# Designing a minibinder against Nep1, one swap at a time

A tyrosine sits on a surface loop of Nep1, offering a binder its flat aromatic ring, with acidic side chains close by. This target, the ribosomal RNA small subunit methyltransferase Nep1, comes from an unclassified member of the Thermoplasmata, and the sequence may cover just one domain.

Target sequence: MLTLVLAEAEVERMPAELCHHPAVIAHARQRGKQPRQILLDSNYHHAAMTNLPEGRRRGRPDITHLFLLTALESIVNKQGQLNILIHTRYDELITVHPNTRIMRNYERFLGLLEQLFENHAVPDKKQPLLTLTEDISLKEIIERQHADCIIVLSKDGILVDLPQYLKKIHTKKNNHLLCVIGGFPSGQLHTDLTMITTEKISVYKEMLPVWTVASEILVNYGNMCR

Starting binder, a helical protein of 91 residues: SYTREDAAREARRVFGAVAREALAAIEAYFAEAGKLDYDSIYDLLQLARRYRRGAFSEENLLQHIRLAFDGDSERAEALFREIEEFIERSR

Predicted complex (target, then binder):
């Protein structure tokens, strides 16, 4: 079984300090919503983000969108072997049912996330495909999974040959692998996972997009389990 | 838009038993600046929770407070010290 955790994902509702900015007001109006109801998105709101702390990192729901499309449509997921978890920069957990189909249209995906933040479940609370839980740390999310191995993907990790590495760590006692991928375009996790991390690894010598790292893990995990 | 009740709920997550005192102090800082606004207070409380959990450096939290007060570094540093004191009292 493979668990993928998209950690410290840069998905957030519009910060209060930006709600008066003309670019934010205009975009909210186009969407028929109040500024606090739309997601921060650097493609639309970069002019408002000039003095925003961590502004080069924030407002990237597109990363989460591509990650979800990649993971949910993977062979590992279709075989019932994948668990997908998203941790946001505000210590929120998004759970994702394996049967979830994410729309390919980005604007509709933003609407889906806006509904999720409003209602804490989509399409509804009785049979949710996505759920939102507030006030849960990245460390607690990971610990609740009771994984046999916890691998953090990072550019500054030990460079490995991923097929050989997975064969080495996959044993009769190590049936549940958990991989942490940063849900941000650059930088490092703010959360210190050292005490619970089995190993920090890199799969390539250069920076890779989040969805590329996810695809490498999914393909090589699936091949190993055959 | 968040209410005072939303902020009180968030303050309990950050400060526990001293949450009522902590929220009142934070409200006073925002009111003194003429910026009392529960959306801003709620956002600050979420960041204070991450700071308490070790998810942020001191500098990161301070930068976020400075944004809330239009770059007023003295006010931001004073409020940061209050937040630290309330965190310690909640232990």
């Amino acid at each position: 079984m493979l668990t993928l955790v998209l950690a410290e994902a840069e998905v957030e509702r519009m910060p209060a300090e930006l709600c008066h900015h003309p670019a934010v007001i205009a975009h909210a109006r186009q969407r028929g919503k109040q500024p606090r109801q739309i997601l921060l998105d650097s493609n639309y709101h970069h002019a408002a983000m000039t003095n925003l702390p961590e502004g080069r990192r924030r407002g990237r729901p597109d990363i989460t969108h591509l990650f979800l499309l990649t993971a949910l449509e993977s062979i590992v997921n279709k075989q019932g072997q994948l668990n997908i978890l998203i941790h946001t920069r505000y210590d929120e957990l998004i759970t994702v049912h394996p049967n979830t189909r994410i729309m390919r249209n980005y604007e509709r995906f933003l609407g889906l996330l806006e509904q999720l933040f409003e209602n804490h479940a989509v399409p509804d609370k009785k049979q949710p495909l996505l759920t939102l839980t507030e006030d849960i740390s990245l460390k607690e999310i990971i610990e609740r999974q009771h994984a046999d191995c916890i691998i953090v993907l990072s550019k500054d990790g030990i460079l490995v040959d991923l097929p050989q590495y997975l064969k080495k760590i996959h044993t009769k006692k190590n049936n549940h692998l958990l991989c942490v991928i940063g849900g941000f375009p650059s930088g490092q996790l703010h959360t210190d996972l050292t005490m619970i991390t089995t190993e920090k690894i890199s799969v390539y010598k250069e920076m890779l997009p989040v969805w590329t790292v996810a695809s490498e893990i999914l393909v090589n995990y699936g091949n190993m389990c055959r | 838009s968040y209410t005072r009740e939303d902020a009180a709920r968030e303050a309990r997550r950050v400060f526990g038993a001293v949450a009522r005192e902590a929220l009142a102090a934070i409200e006073a800082y925002f009111a003194e600046a003429g910026k009392l606004d529960y959306d801003s207070i709620y956002d600050l409380l979420q960041l204070a929770r991450r700071y308490r959990r070790g998810a942020f450096s001191e500098e990161n939290l301070l930068q976020h407070i400075r944004l809330a007060f239009d770059g007023d570094s003295e006010r931001a540093e004073a409020l940061f010290r209050e937040i630290e004191e309330f965190i310690e009292r909640s232990r």

Every structure and outcome here is a computer prediction, and none is a laboratory measurement.

At the start, the binder's third helix lies across the target's Tyr90 and reaches Arg36, Asp91 and Asp135. Its first helix meets the target's Glu134 and Asp135, and its fourth rests against Glu17 and Pro53. Each round makes one swap in the binder and compares the result with the running best, initially the starting design.

## Round 1: Tyr2 to Glu

True or false: Tyr2 to Glu weakens predicted binding? True, and by a wide margin.

Tyr2, in a loop at the binder's beginning, lies against the target's Arg36. With glutamate there, the model cannot place the binder reliably. An acid might seem a natural partner for arginine, but the broad ring probably offers support that charge cannot replace.

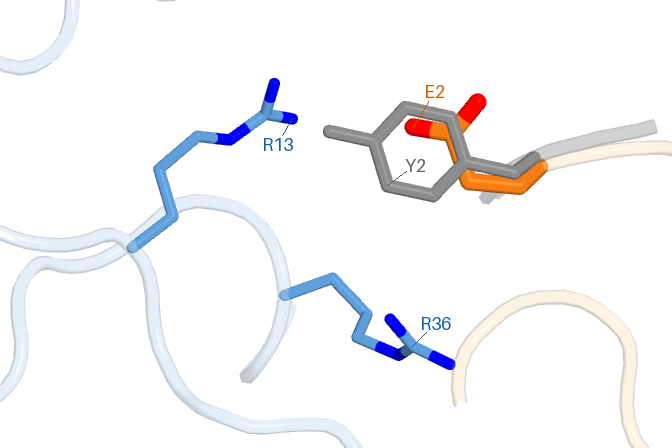
Tyr2 to Glu near the target's Arg13 and Arg36, with the old side chain gray, the new one orange and target residues blue. In every panel, a dashed line is a polar contact in that particular model; the text counts only contacts that most of the models share.

## Round 2: Gln46 to Ala

Is there any predicted benefit from Gln46 to Ala? None, it is a serious liability.

Gln46, on the binder's third helix, leans on the target's Tyr90. The alanine variant has no dependable docking arrangement, perhaps because a lone methyl group leaves the ring uncovered.

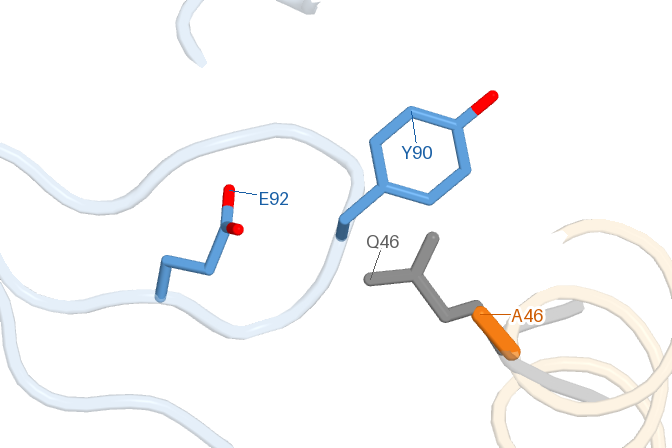
Gln46 to Ala beside the target's Tyr90 and Glu92.

## Round 3: Tyr42 to Glu

Assume Tyr42 becomes Glu. Is binding predicted to drop? Yes, steeply.

This third-helix tyrosine only grazes the target's Glu134. The glutamate finds no lasting partner, and the binder docks differently. Bringing an acid toward an acidic patch may be what displaces it.

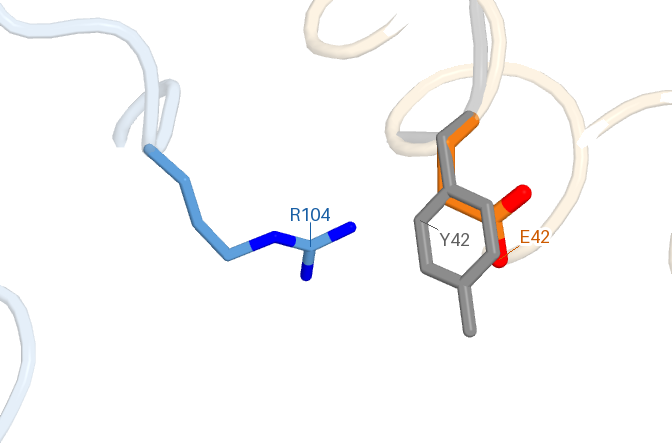
Tyr42 to Glu with the target's Arg104, the old binder overlaid on the new pose.

## Round 4: Gln46 to Leu

What happens to predicted binding with Gln46 to Leu? It rises sharply, and this variant becomes the running best.

Like glutamine, leucine rests on the target's Tyr90, but it replaces a polar amide with hydrocarbon, which probably suits an aromatic face better. The gain comes even though the binder's Glu10 now approaches the similarly charged Glu134 of the target.

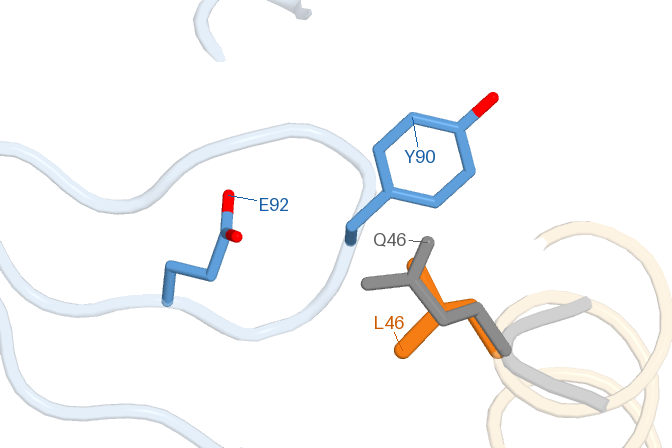
Gln46 to Leu beside the target's Tyr90 and Glu92.

## Round 5: Ala68 to Asp

In the model, does Ala68 to Asp tighten or loosen the complex? It loosens it greatly.

Ala68, on the binder's fourth helix, just brushes the target's Glu17. With aspartate, the binder's placement becomes uncertain. Repulsion between the acids is a plausible cause, and aspartate is also a poorer helix former than alanine.

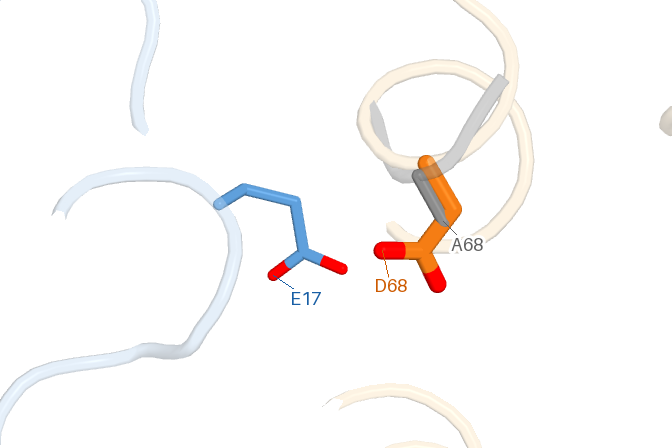
Ala68 to Asp near the target's Glu17, the variant overlaid on the earlier design's pose.

## Round 6: Ala55 to Ser

True or false: Ala55 to Ser is predicted to weaken binding? False, it hardly shifts, and the running best stands.

Position 55 lies in the loop between the binder's third and fourth helices. Alanine and serine both merely skim the target's His190 and Thr191, so the added hydroxyl seems to reach nothing useful.

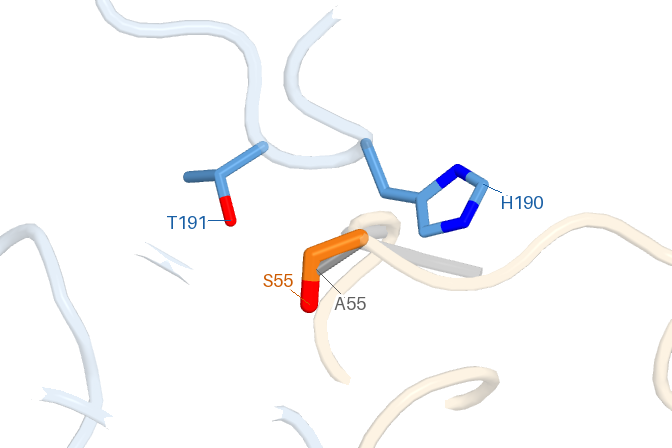
Ala55 to Ser beside the target's His190 and Thr191.

## Round 7: Phe56 to Ile

Does the model see any benefit in Phe56 to Ile? No, it sees a large loss.

In that same binder loop, Phe56 presses against the target's His190, whereas isoleucine makes only glancing contact with Glu54. The binder's Arg50 changes salt-bridge partners, from the target's Glu8 to Glu54, and its Ser40 loses a hydrogen bond to Glu17. A shorter, branched side chain apparently cannot stand in for the ring.

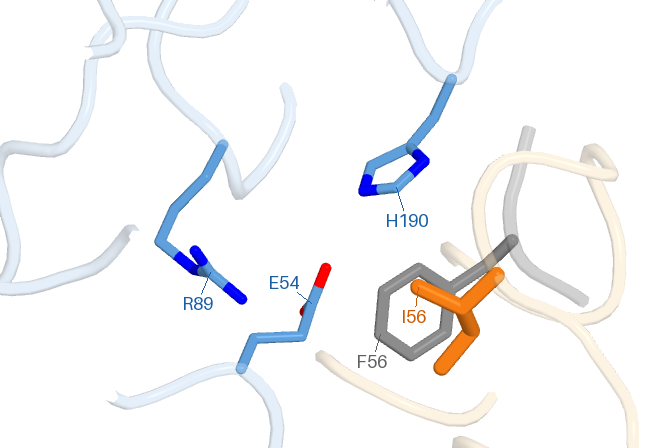
Phe56 to Ile among the target's Glu54, Arg89 and His190.

## Round 8: Asn60 to Lys

Suppose Asn60 becomes Lys. Is binding expected to fall? Yes, a long way.

Asn60, on the binder's fourth helix, sits at the fringe of the target's Glu54 and His190. Lysine forms a salt bridge with Glu54 and both touches and hydrogen bonds to His190, while the binder's Ser40 loses its bond to Glu17. These mostly attractive changes do not explain the drop, a reminder that added contacts need not improve a design.

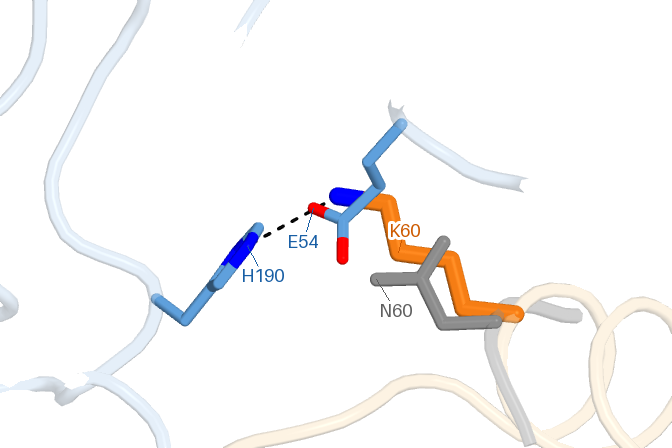
Asn60 to Lys beside the target's Glu54 and His190.

## Round 9: Ala55 to Lys

Where does predicted binding go with Ala55 to Lys? It goes up, and the swap joins Leu46 in the running best.

Lysine's long chain settles against the target's His190 and Thr191, which alanine and serine scarcely reach. Elsewhere, the binder's Phe56 gains contact with Pro53, and its Arg50 trades Glu8 for Glu54 while nearing the positive Arg89. The binder's Glu10 leaves the target's Glu134, and the bond from Ser40 to Glu17 disappears. Longer reach probably helps, though these adjustments may contribute.

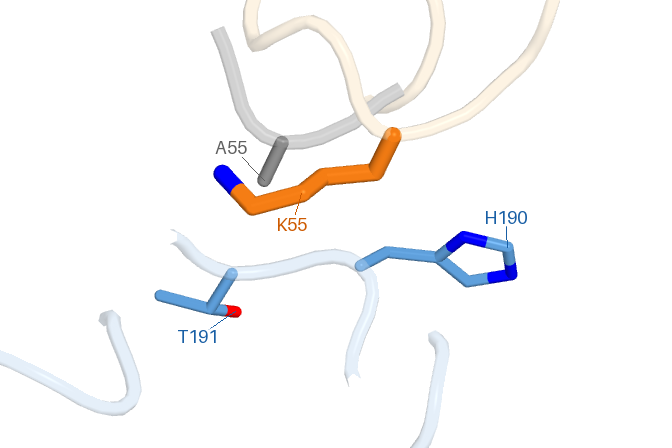
Ala55 to Lys beside the target's His190 and Thr191.

## Round 10: His64 to Trp

Does His64 to Trp make the modelled complex tighter or looser? It makes it looser.

In the running best, His64 on the fourth helix rests against the target's Glu17. Tryptophan hydrogen bonds to that glutamate, but the binder loses contact between Leu47 and the target's Tyr90, Phe56 and Glu54, and Gln63 and Pro53. The larger ring may nudge neighboring surfaces apart.

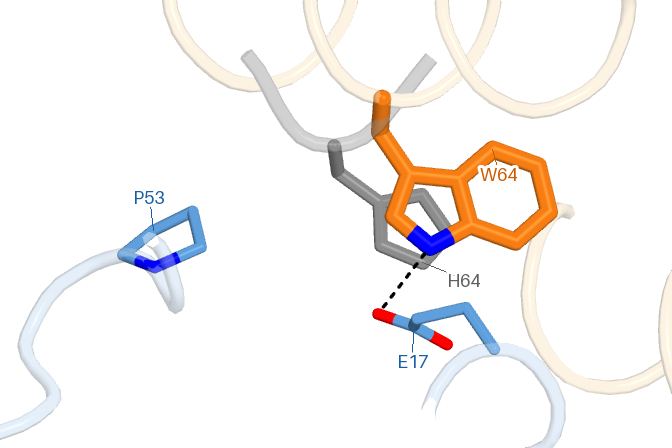
His64 to Trp near the target's Glu17 and Pro53.

## Round 11: Arg49 to Met

True or false: Arg49 to Met lowers predicted affinity? True, it falls heavily.

From the third helix, Arg49 lies along the target's Asp135, forms a salt bridge with it and hydrogen bonds to the backbone of Tyr90. Methionine, long but uncharged, holds no steady contact. The binder's Tyr2 also leaves the target's Arg36, and its Arg13 loses the bridge to Glu134, although His64 gains a hydrogen bond to Glu17. Length alone seems insufficient here.

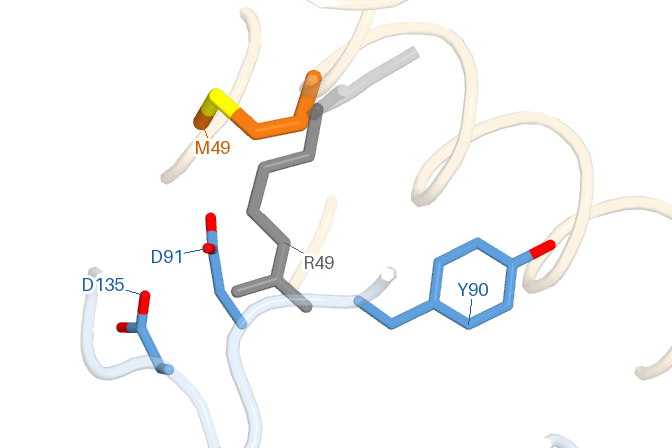
Arg49 to Met among the target's Tyr90, Asp91 and Asp135.

## Round 12: Asn60 to Arg

Is any benefit predicted from Asn60 to Arg? None, the cost is severe.

The binder's Asn60 now sits against the target's Pro53, and with arginine the model finds no convincing placement. Since lysine also fares badly, this position may be unsuited to long, positive side chains, despite the target's nearby Glu54.

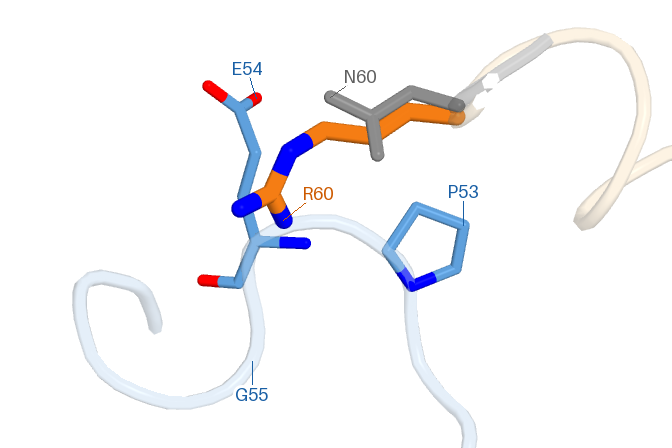
Asn60 to Arg near the target's Pro53, Glu54 and Gly55, the variant overlaid on the earlier design's pose.

## Round 13: His64 to Arg

Assume His64 becomes Arg. Is binding predicted to drop? Yes, it declines.

Arginine keeps contact with the target's Glu17 and adds a salt bridge, while the binder's Asp43 no longer crowds that acid. Yet, as with tryptophan, the binder's Leu47 leaves Tyr90 and its Phe56 leaves Glu54. Both larger residues seem to buy a local bond at the expense of the wider fit.

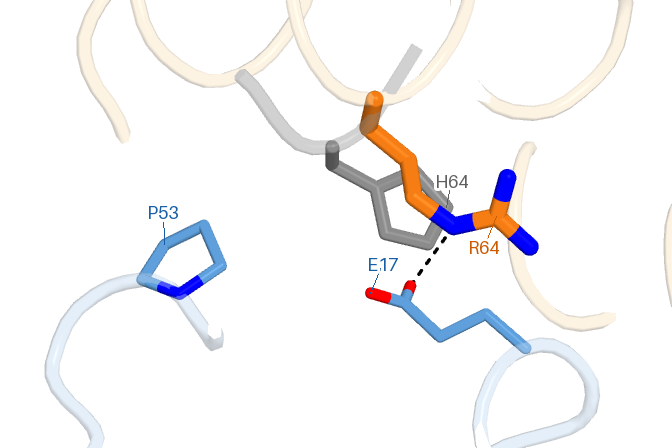
His64 to Arg near the target's Glu17 and Pro53.

## Round 14: Ser73 to Glu

What becomes of binding with Ser73 to Glu? It is predicted to stay put, so the running best is unchanged.

Position 73 is on the binder's fifth helix, where neither residue keeps in contact with the target. That distance probably explains why the new charge is tolerated.

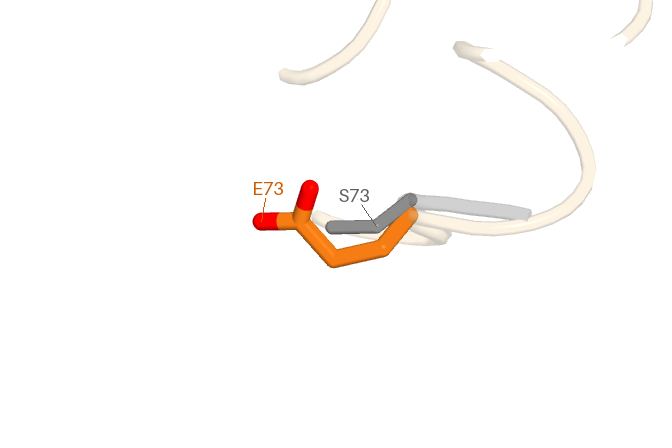
Ser73 to Glu, with no target residue close enough to be drawn.

## Round 15: Arg49 to Lys

In the model, does Arg49 to Lys tighten or loosen the complex? Neither to any real degree, and arginine stays.

Lysine preserves the salt bridge to the target's Asp135, while giving up the snug contact with it and the hydrogen bond to Tyr90's backbone. Set beside methionine, this suggests that positive charge is what matters most at the binder's position 49.

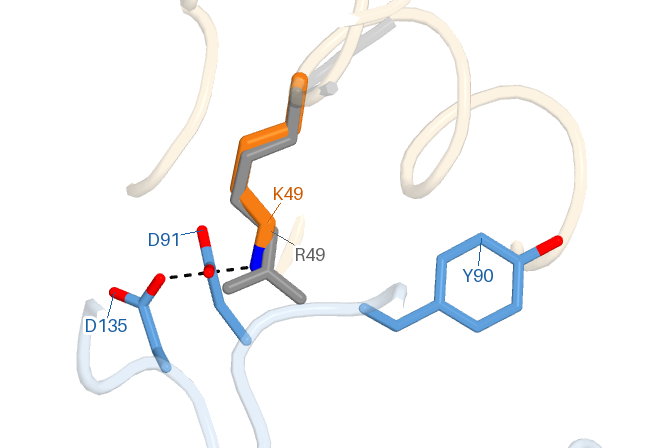
Arg49 to Lys among the target's Tyr90, Asp91 and Asp135.

## Round 16: Leu46 to Phe

True or false: Leu46 to Phe gives a weaker predicted binder? True, far weaker.

Phenylalanine still meets the target's Tyr90, and the binder's His64 gains a hydrogen bond to Glu17. However, the binder's Tyr2 parts from Arg36, its Arg9 loses a salt bridge to Glu134, and its Arg13 no longer lies against Asp135. The bulkier ring may prop the first helix away from the target. With alanine apparently too small and glutamine too polar, leucine looks the closest match.

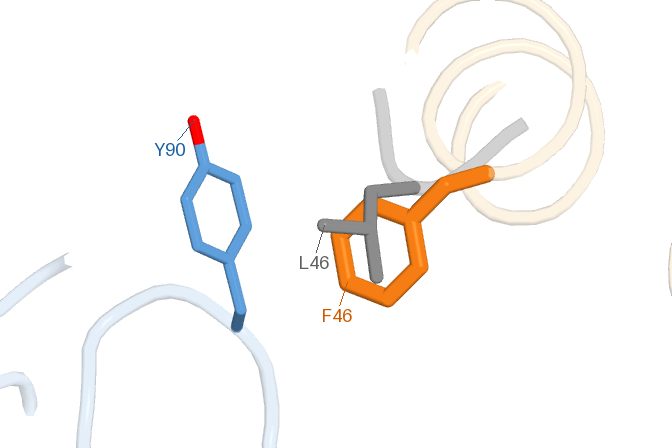
Leu46 to Phe beside the target's Tyr90.

## Round 17: Arg13 to Glu

Does Arg13 to Glu bring any predicted benefit? No, it does major harm.

The binder's Arg13, on the first helix, forms salt bridges with the target's Glu134 and Asp135 and lies against the latter. With glutamate, no trustworthy complex emerges, most likely because attraction to this acidic patch turns into repulsion.

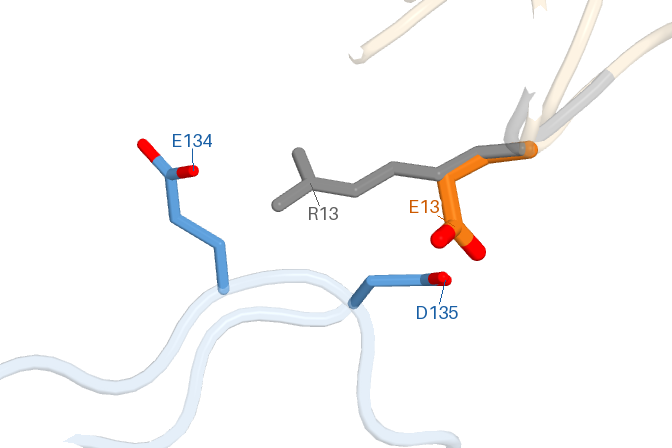
Arg13 to Glu near the target's Glu134 and Asp135, the variant overlaid on the earlier design's pose.

## The final design

The best design overall carries Gln46 to Leu and Ala55 to Lys. It is predicted to bind far better than the start, and the model is confident in its interface.

Final sequence: SYTREDAAREARRVFGAVAREALAAIEAYFAEAGKLDYDSIYDLLLLARRYRRGKFSEENLLQHIRLAFDGDSERAEALFREIEEFIERSR

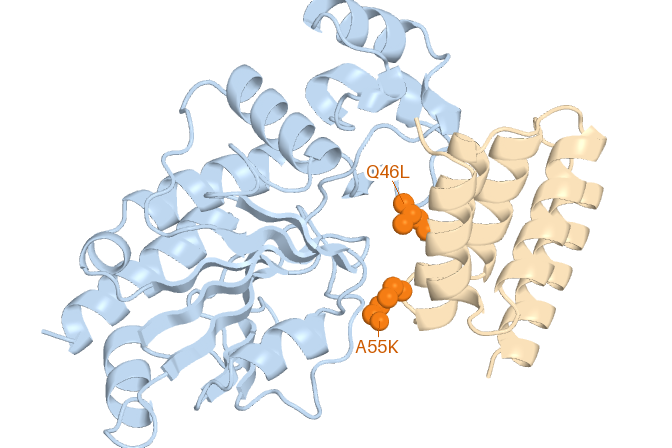
The whole final complex, target pale blue and binder pale orange, with Leu46 and Lys55 as orange spheres.

## What this target wants

The predictions favor a medium-sized, nonpolar side chain against the target's Tyr90, best supplied among those tried by the binder's Leu46, with Leu47 alongside. They also favor positive charge facing the target's Asp91, Glu134 and Asp135. The binder's Arg13 and either arginine or lysine at 49 serve here, accompanied by the untested Arg9 and Arg53.

Around this core, the model prefers binder aromatics at position 2, against the target's Arg36, at 42, and at 56, near Pro53 and Glu54. A long lysine at 55 suits the target's His190 and Thr191, while the more compact Asn60 and His64 suit the binder's fourth helix.

The predictions argue against acids at binder positions 2, 13, 42 and 68, against alanine or phenylalanine at 46, against losing the charge at 49, and against larger side chains at 60 and 64, even when these offer a new salt bridge or hydrogen bond.